Nanobody substitutions against ParE

The target is the bacterial plasmid stabilization system protein ParE.

Target sequence: MPVAQKDMLEIVRYISKTLNNSDAADRLATELIVAAESVLPFPYASPVYTSVRPLKHEYRKQFVQNYIMFYWVDEKKKRVTIARVVYAKSDYKQLLE

Starting nanobody, numbered sequentially along the chain: EVQLVESGGGLVQPGGSLRLSCAASGFTISTNAMAWYRQAPGKGRELVAFIFLGGVTVYADSVKGRFTISRDNAKNTLYLQMNSLRPEDTAVYYCAAADVSGLRYLQFKHWGQGTLVTVSS

Predicted complex (target, then binder):
């Protein structure tokens, strides 16, 4: 399973089952998918994520509610890679390569 | 075999209208995000319109209010209604299908061959 898809499913399961809020979980899942779709026509619209630690890719971040979708543009393959979906207040910096 | 075939291009006077069609085969357009791109002579390919899986639409600023993207799922066909055409709309128009599934890779995986639109007096 792709890492970002696993990230999303874990978040959705937490909200739905642990917080007992299926409606909020469904809304977030829908918004994450729509946010991912929106990257394709406007891949450079979101700001570059600045890190002090060297990273393999120039990540861009897009907020979706209290979550961040990290992605990068592969110019050679003409595609976008969705790397991670994380809670904005988490210690996510070590999750990026 | 996946194919996208554009039609409906031609010569039209400024202020005129055209409707472009993009017939899809080998896949179902209702389960794909779809786009129209255009490329004018000597310029790069640029977005014209994009339609999300859920049917929400977005447009390039240069065409907002004049162009409408839509799809007919029964005919498996994407449309671009172009009104109030201007000479700067002259370009080859391309239909594209986006692979957005899996929350992993996003790309326009399939492209048509294009249809020429010329807006001139």
């Amino acid at each position: 399973m792709p890492v970002a898809q696993k990230d999303m499913l874990e978040i959705v399961r937490y909200i739905s089952k642990t917080l007992n809020n299926s409606d909020a979980a469904d809304r977030l899942a829908t918004e994450l998918i729509v946010a991912a779709e929106s990257v394709l026509p406007f891949p450079y619209a979101s700001p570059v994520y600045t890190s002090v630690r060297p990273l393999k890719h120039e990540y861009r971040k897009q907020f979706v509610q209290n979550y961040i979708m990290f992605y990068w543009v592969d110019e050679k393959k003409k595609r976008v890679t969705i790397a991670r979906v994380v809670y904005a207040k988490s210690d996510y910096k070590q999750l990026l390569e | 075999e996946v194919q996208l075939v554009e039609s409906g291009g031609g010569l039209v006077q400024p202020g005129g209208s055209l409707r472009l069609s993009c017939a899809a085969s080998g896949f179902t357009i209702s389960t794909n995000a779809m786009a129209w791109y255009r490329q004018a002579p000597g310029k790069g390919r640029e977005l014209v319109a994009f339609i999300f899986l859920g049917g929400v639409t977005v447009y390039a600023d240069s065409v907002k209010g004049r162009f409408t993207i839509s799809r007919d799922n029964a005919k498996n066909t994407l449309y671009l209604q172009m009104n109030s055409l201007r000479p700067e709309d002259t370009a080859v128009y391309y239909c594209a299908a986006a692979d957005v599934s899996g929350l992993r890779y996003l790309q326009f995986k399939h492209w048509g061959q294009g249809t020429l639109v010329t807006v001139s007096s």

The structures and binding effects described here may be plausible, but all are computed, not measured.

What happens when the nanobody takes V100->R, in CDR3? Computed binding goes down sharply. Valine rests against ParE's E37 and L40, whereas the arginine variant finds no reliable placement. A nearby glutamate might seem to invite a positive charge, but the site probably lacks room for so long a side chain.

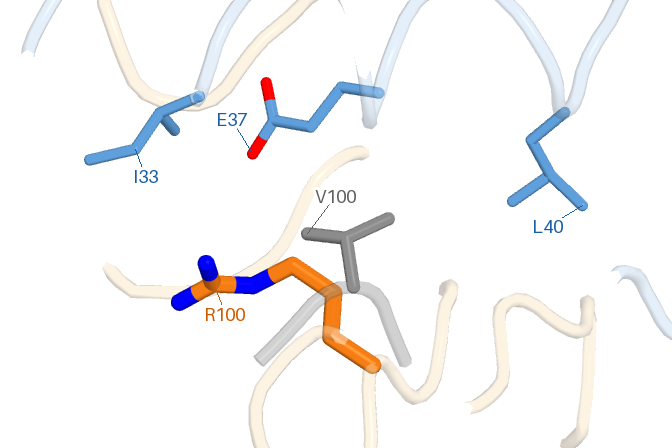
V100->R is shown with the old side chain in gray, the new one in orange and ParE's I33, E37 and L40 in blue. These views use one predicted model apiece and draw its polar contacts as dashes; the text follows the consensus of the predictions, so the two can differ.

What about L106->A, further along CDR3? The variant ranks higher and becomes the working design. Leucine touches ParE's A36, V39, L40, V80 and I82; alanine keeps only the L40 contact and the backbone hydrogen bond with V80. Meanwhile, the binder's Y105 gains a hydrogen bond to ParE's R79. The smaller residue may let the loop settle more comfortably.

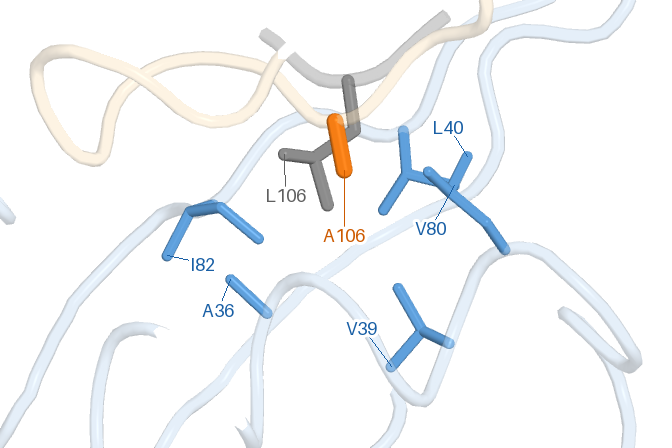
L106->A is shown among ParE's A36, V39, L40, V80 and I82.

How do the CDR3 substitutions L103->Y and Q107->F fare together? The modelled interface deteriorates severely. Leucine lies against A4 and M8 on a ParE helix, and glutamine against the target's R79, but with both rings present no dependable complex emerges. Crowding is plausible, though neither substitution can be blamed alone.

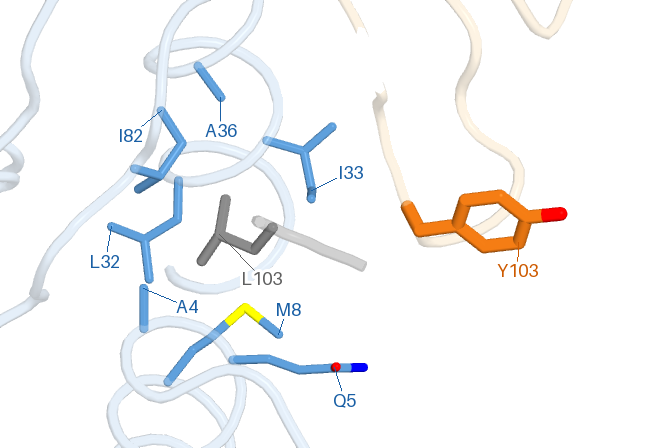
L103->Y is overlaid on the earlier pose, near ParE's A4, Q5, M8, I33 and I82.

What does Y105->R do in the same loop? It is predicted to destabilize the complex greatly. Tyrosine lies along ParE's R79 and T81 and hydrogen-bonds to R79. The variant cannot be placed with confidence, perhaps because it trades a flat ring for a positive charge beside the target's own arginine.

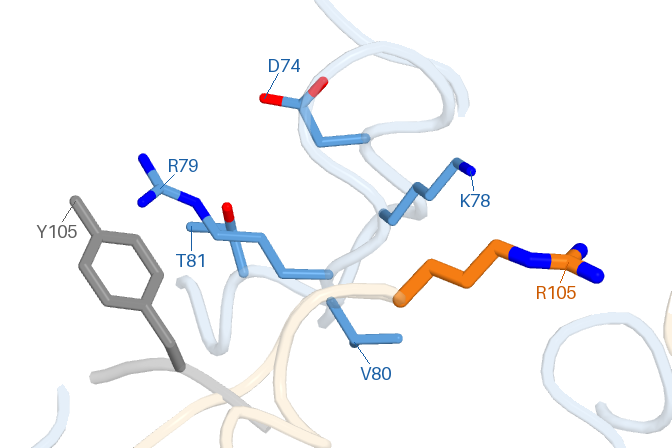
Y105->R is overlaid on the earlier pose, near ParE's D74, K78, R79, V80 and T81.

Suppose L53->R in CDR2 comes with R104->K in CDR3: what follows? Computed binding goes up, and both substitutions are carried forward. Leucine only grazes ParE's E37, while arginine forms a salt bridge with it, although the binder's F52 loses its own E37 contact. At 104, lysine preserves the contact with ParE's P2 and the backbone hydrogen bond with I82. The new charge pair is the likelier cause, but this trial cannot separate the two.

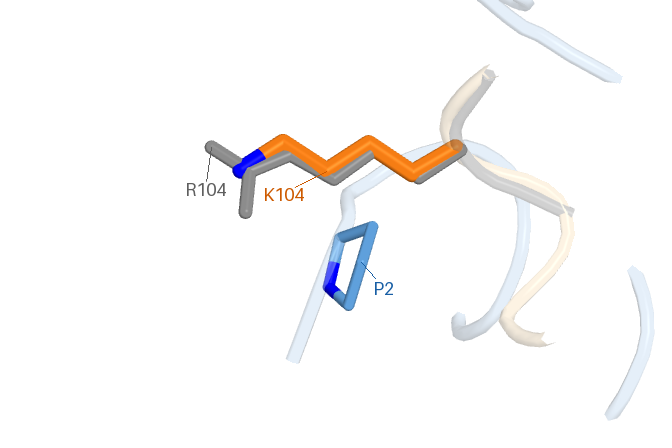
R104->K is shown beside ParE's P2.

Where does G54->Y, in CDR2, leave the design? It ranks about level, so glycine stays. Glycine has no consistent contact with the target, and tyrosine reaches ParE's V34. An added contact, then, need not bring a predicted gain.

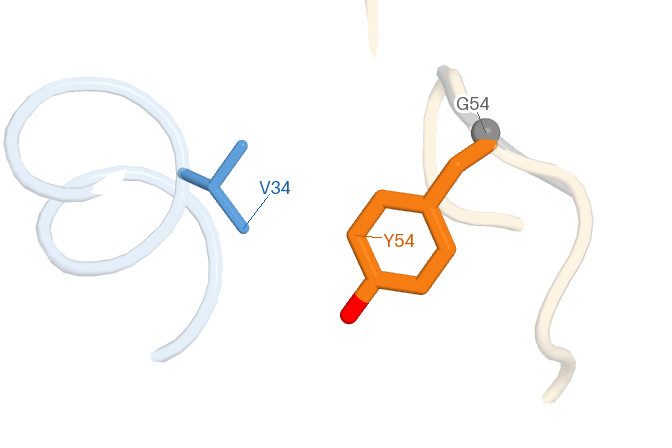
G54->Y is shown beside ParE's V34.

What comes of combining R53->I with A106->L? The pair is expected to reduce affinity greatly. Isoleucine touches ParE's E37 and makes a backbone hydrogen bond to it, but the salt bridge is gone. Leucine regains contacts with the target's A36, V80 and I82. The nanobody also shifts, parting its A33, V100 and L103 from ParE's E37, A36 and A4, respectively. Lost charge pairing and added bulk may both contribute.

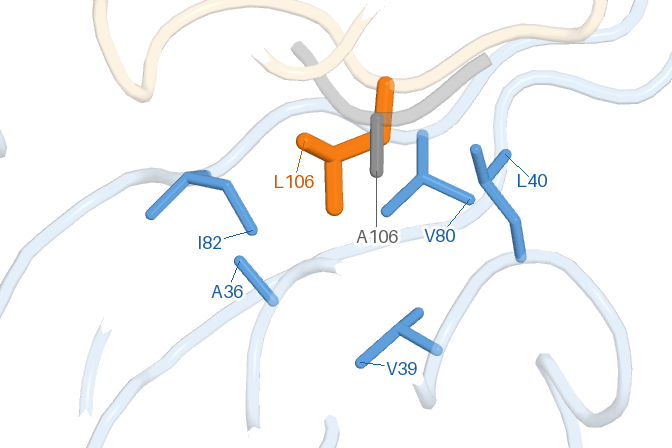
A106->L is shown among ParE's A36, V39, L40, V80 and I82.

How does Y105->R behave now that the working design carries R53 and K104? Again it ranks far lower. Tyrosine's contacts with ParE's R79 and T81 give way to an uncertain arrangement, and repulsion from R79 remains a reasonable explanation.

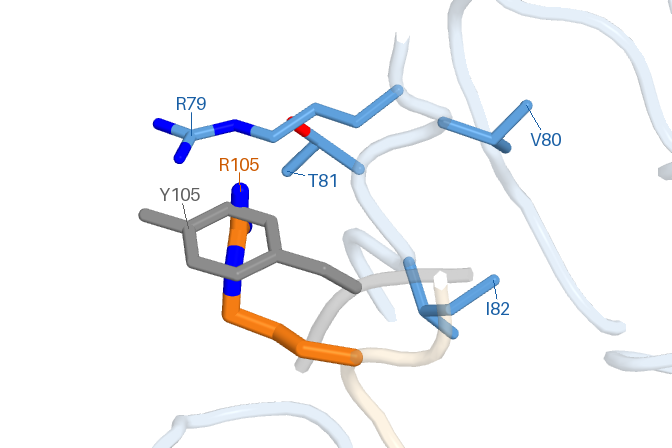
Y105->R is overlaid on the earlier pose, along ParE's R79, V80, T81 and I82.

What does the reversal K104->R do by itself? Computed binding is essentially unchanged, and lysine is kept. Both residues meet ParE's P2 and pair with the backbone of its I82. This points to the binder's R53 as the source of the gain when 53 and 104 changed together.

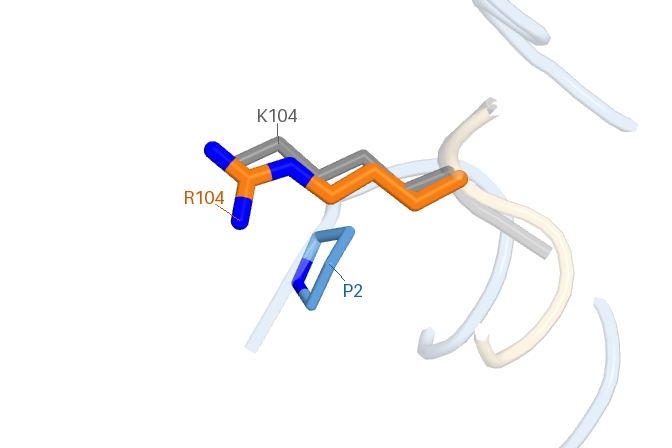
K104->R is shown next to ParE's P2.

And what of Y105->L? The modelled interface deteriorates badly. Leucine still touches ParE's R79 and T81, but the hydrogen bond to R79 disappears. Since leucine is neutral, repulsion cannot explain every loss at this position; tyrosine's ring, its hydrogen bond or both appear to matter.

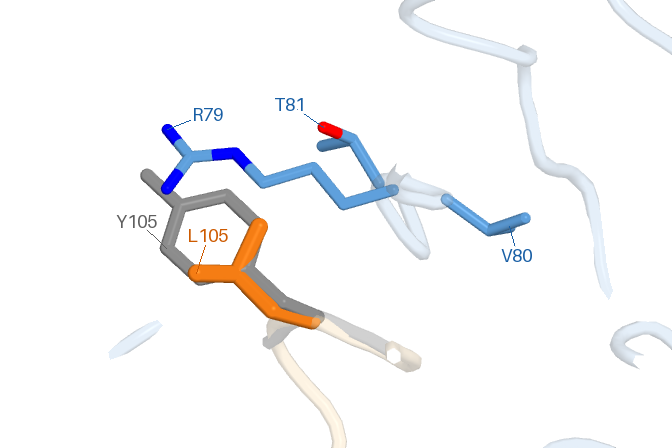
Y105->L is shown against ParE's R79, V80 and T81.

What is the effect of K104->Q, which removes a positive charge? The ranking hardly moves, and the working design retains lysine. Glutamine keeps the contact with ParE's P2 and the backbone bond with I82, while the binder's V100 picks up the target's I33. Position 104 seems to work mainly through its backbone, which arginine, lysine and glutamine supply alike.

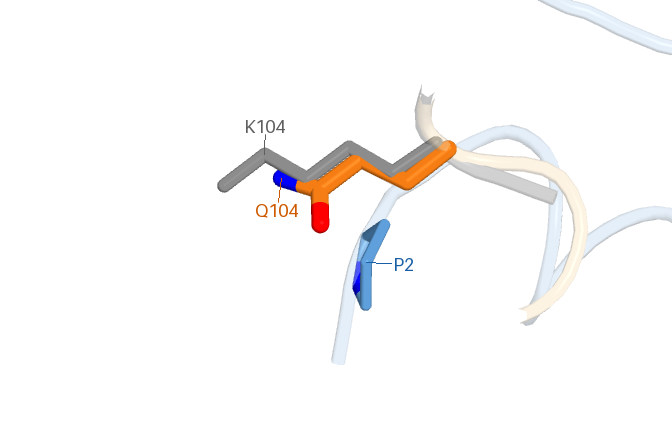
K104->Q is shown with ParE's P2.

How does CDR2 respond to F52->T? The substitution is predicted to stabilize the complex, and it joins the working design. Phenylalanine leans on ParE's V34 and S38, whereas threonine merely brushes S38. The gains appear nearby: the binder's A33 makes a backbone hydrogen bond to ParE's E37, and its F50 and R53 reach the target's S38 and V34, respectively. Removing the ring probably lets these neighbours approach the helix.

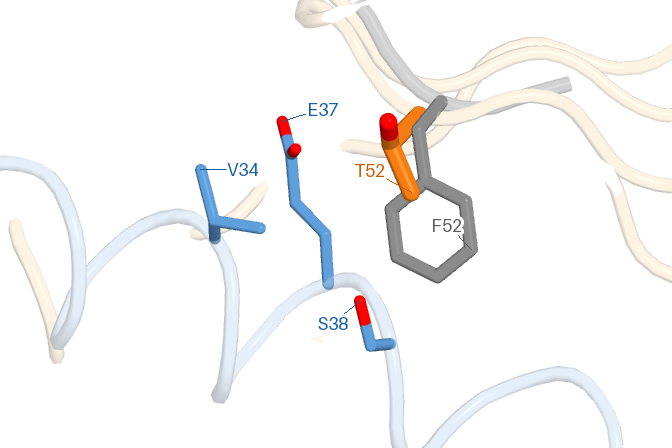
F52->T is shown beside ParE's V34, E37 and S38.

What if Q107->W and F108->I are made together in CDR3? Computed binding falls steeply. Glutamine contacts ParE's R79 and phenylalanine its L40, but the variant has no trustworthy bound structure. A bulky indole at 107 or the loss of the ring at 108 could be responsible, and the trial does not tell which.

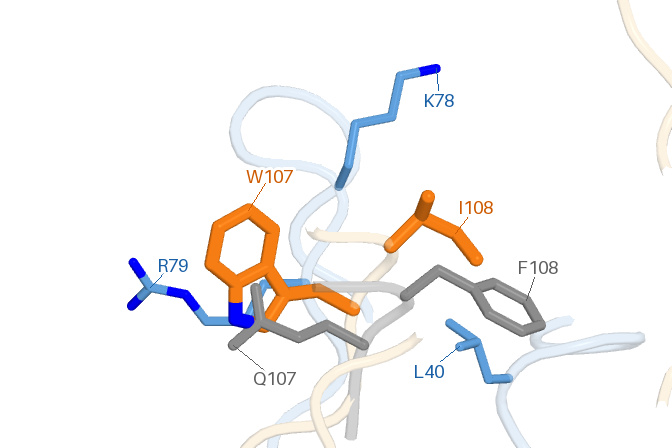
Q107->W and F108->I are shown with ParE's L40, K78 and R79.

What does A33->K bring in CDR1? It is expected to reduce affinity by a wide margin. Alanine sits against ParE's E37 and holds it through a backbone hydrogen bond; with lysine, the nanobody's placement becomes unreliable. As at position 100, a long side chain may not fit, however attractive its charge.

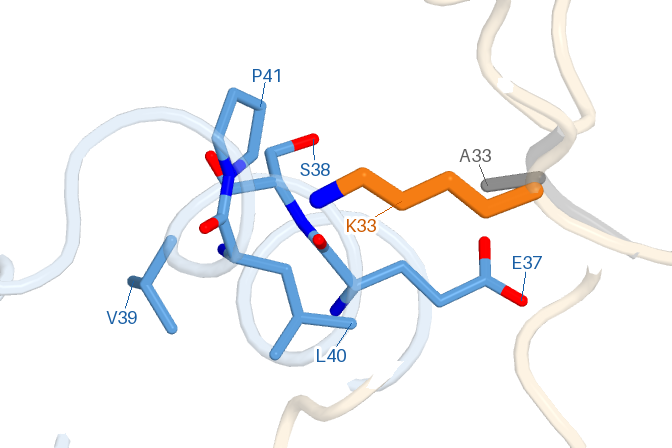
A33->K is overlaid on the earlier pose, near ParE's E37, S38, V39, L40 and P41.

How does a different ring, Y105->W, compare? It ranks lower, so tyrosine remains. Tryptophan stays against ParE's R79 but loses the hydrogen bond and the contact with T81. The drop is milder than those for leucine and arginine in earlier backgrounds, suggesting that an aromatic face provides part of what tyrosine offers.

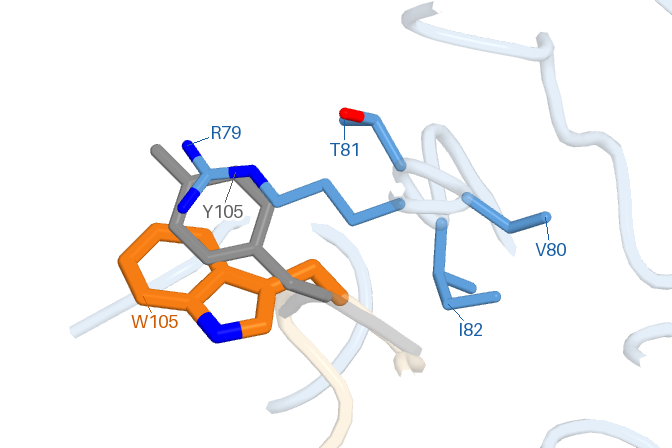
Y105->W is shown along ParE's R79, V80, T81 and I82.

With threonine now at 52, what does G54->Y do? The modelled interface holds about steady, and the substitution is not adopted. Tyrosine touches ParE's T30 and V34 where glycine has no lasting partner. The contacts do not explain why this brings no gain.

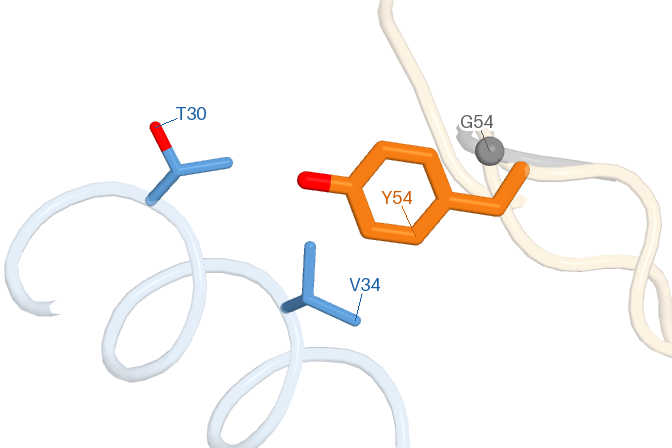
G54->Y is shown beside ParE's T30 and V34.

The best design overall carries F52->T, L53->R, R104->K and L106->A. It ranks far higher than the start, and its interface is predicted with confidence.

Final sequence: EVQLVESGGGLVQPGGSLRLSCAASGFTISTNAMAWYRQAPGKGRELVAFITRGGVTVYADSVKGRFTISRDNAKNTLYLQMNSLRPEDTAVYYCAAADVSGLKYAQFKHWGQGTLVTVSS

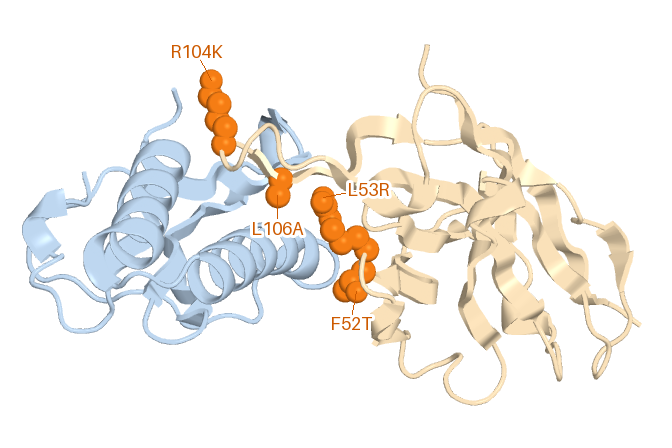
The whole final complex shows ParE in pale blue and the nanobody in pale orange, with side chains that differ from the start as orange spheres.

What, then, does ParE want from a binder? Along its strand, the predictions favor backbone pairing from the binder's 104 and 106 to the target's I82 and V80. Lysine, arginine and glutamine serve about equally at 104, while 106 does better with alanine than leucine. Between them, tyrosine is the preferred residue at 105, covering ParE's R79 and T81 and hydrogen-bonding to R79.

On the helix bearing ParE's E37, the predictions favor arginine at binder position 53 for a salt bridge, with compact residues around it: A33, T52 and V100. Hydrophobic contacts complete the modelled interface, although these were not varied individually: the binder's L103 meets ParE's A4, M8, I33 and I82, F108 meets L40, and L47, F50 and V58 cover the target's P41 and F42 loop.

The predictions argue against long, positively charged side chains at binder positions 33, 100 and 105, against leucine or tryptophan at 105, and against either tested pair that replaces Q107 with an aromatic residue. Extra contacts alone are a poor guide here, since a smaller side chain can rank higher when its neighbours appear to fit better.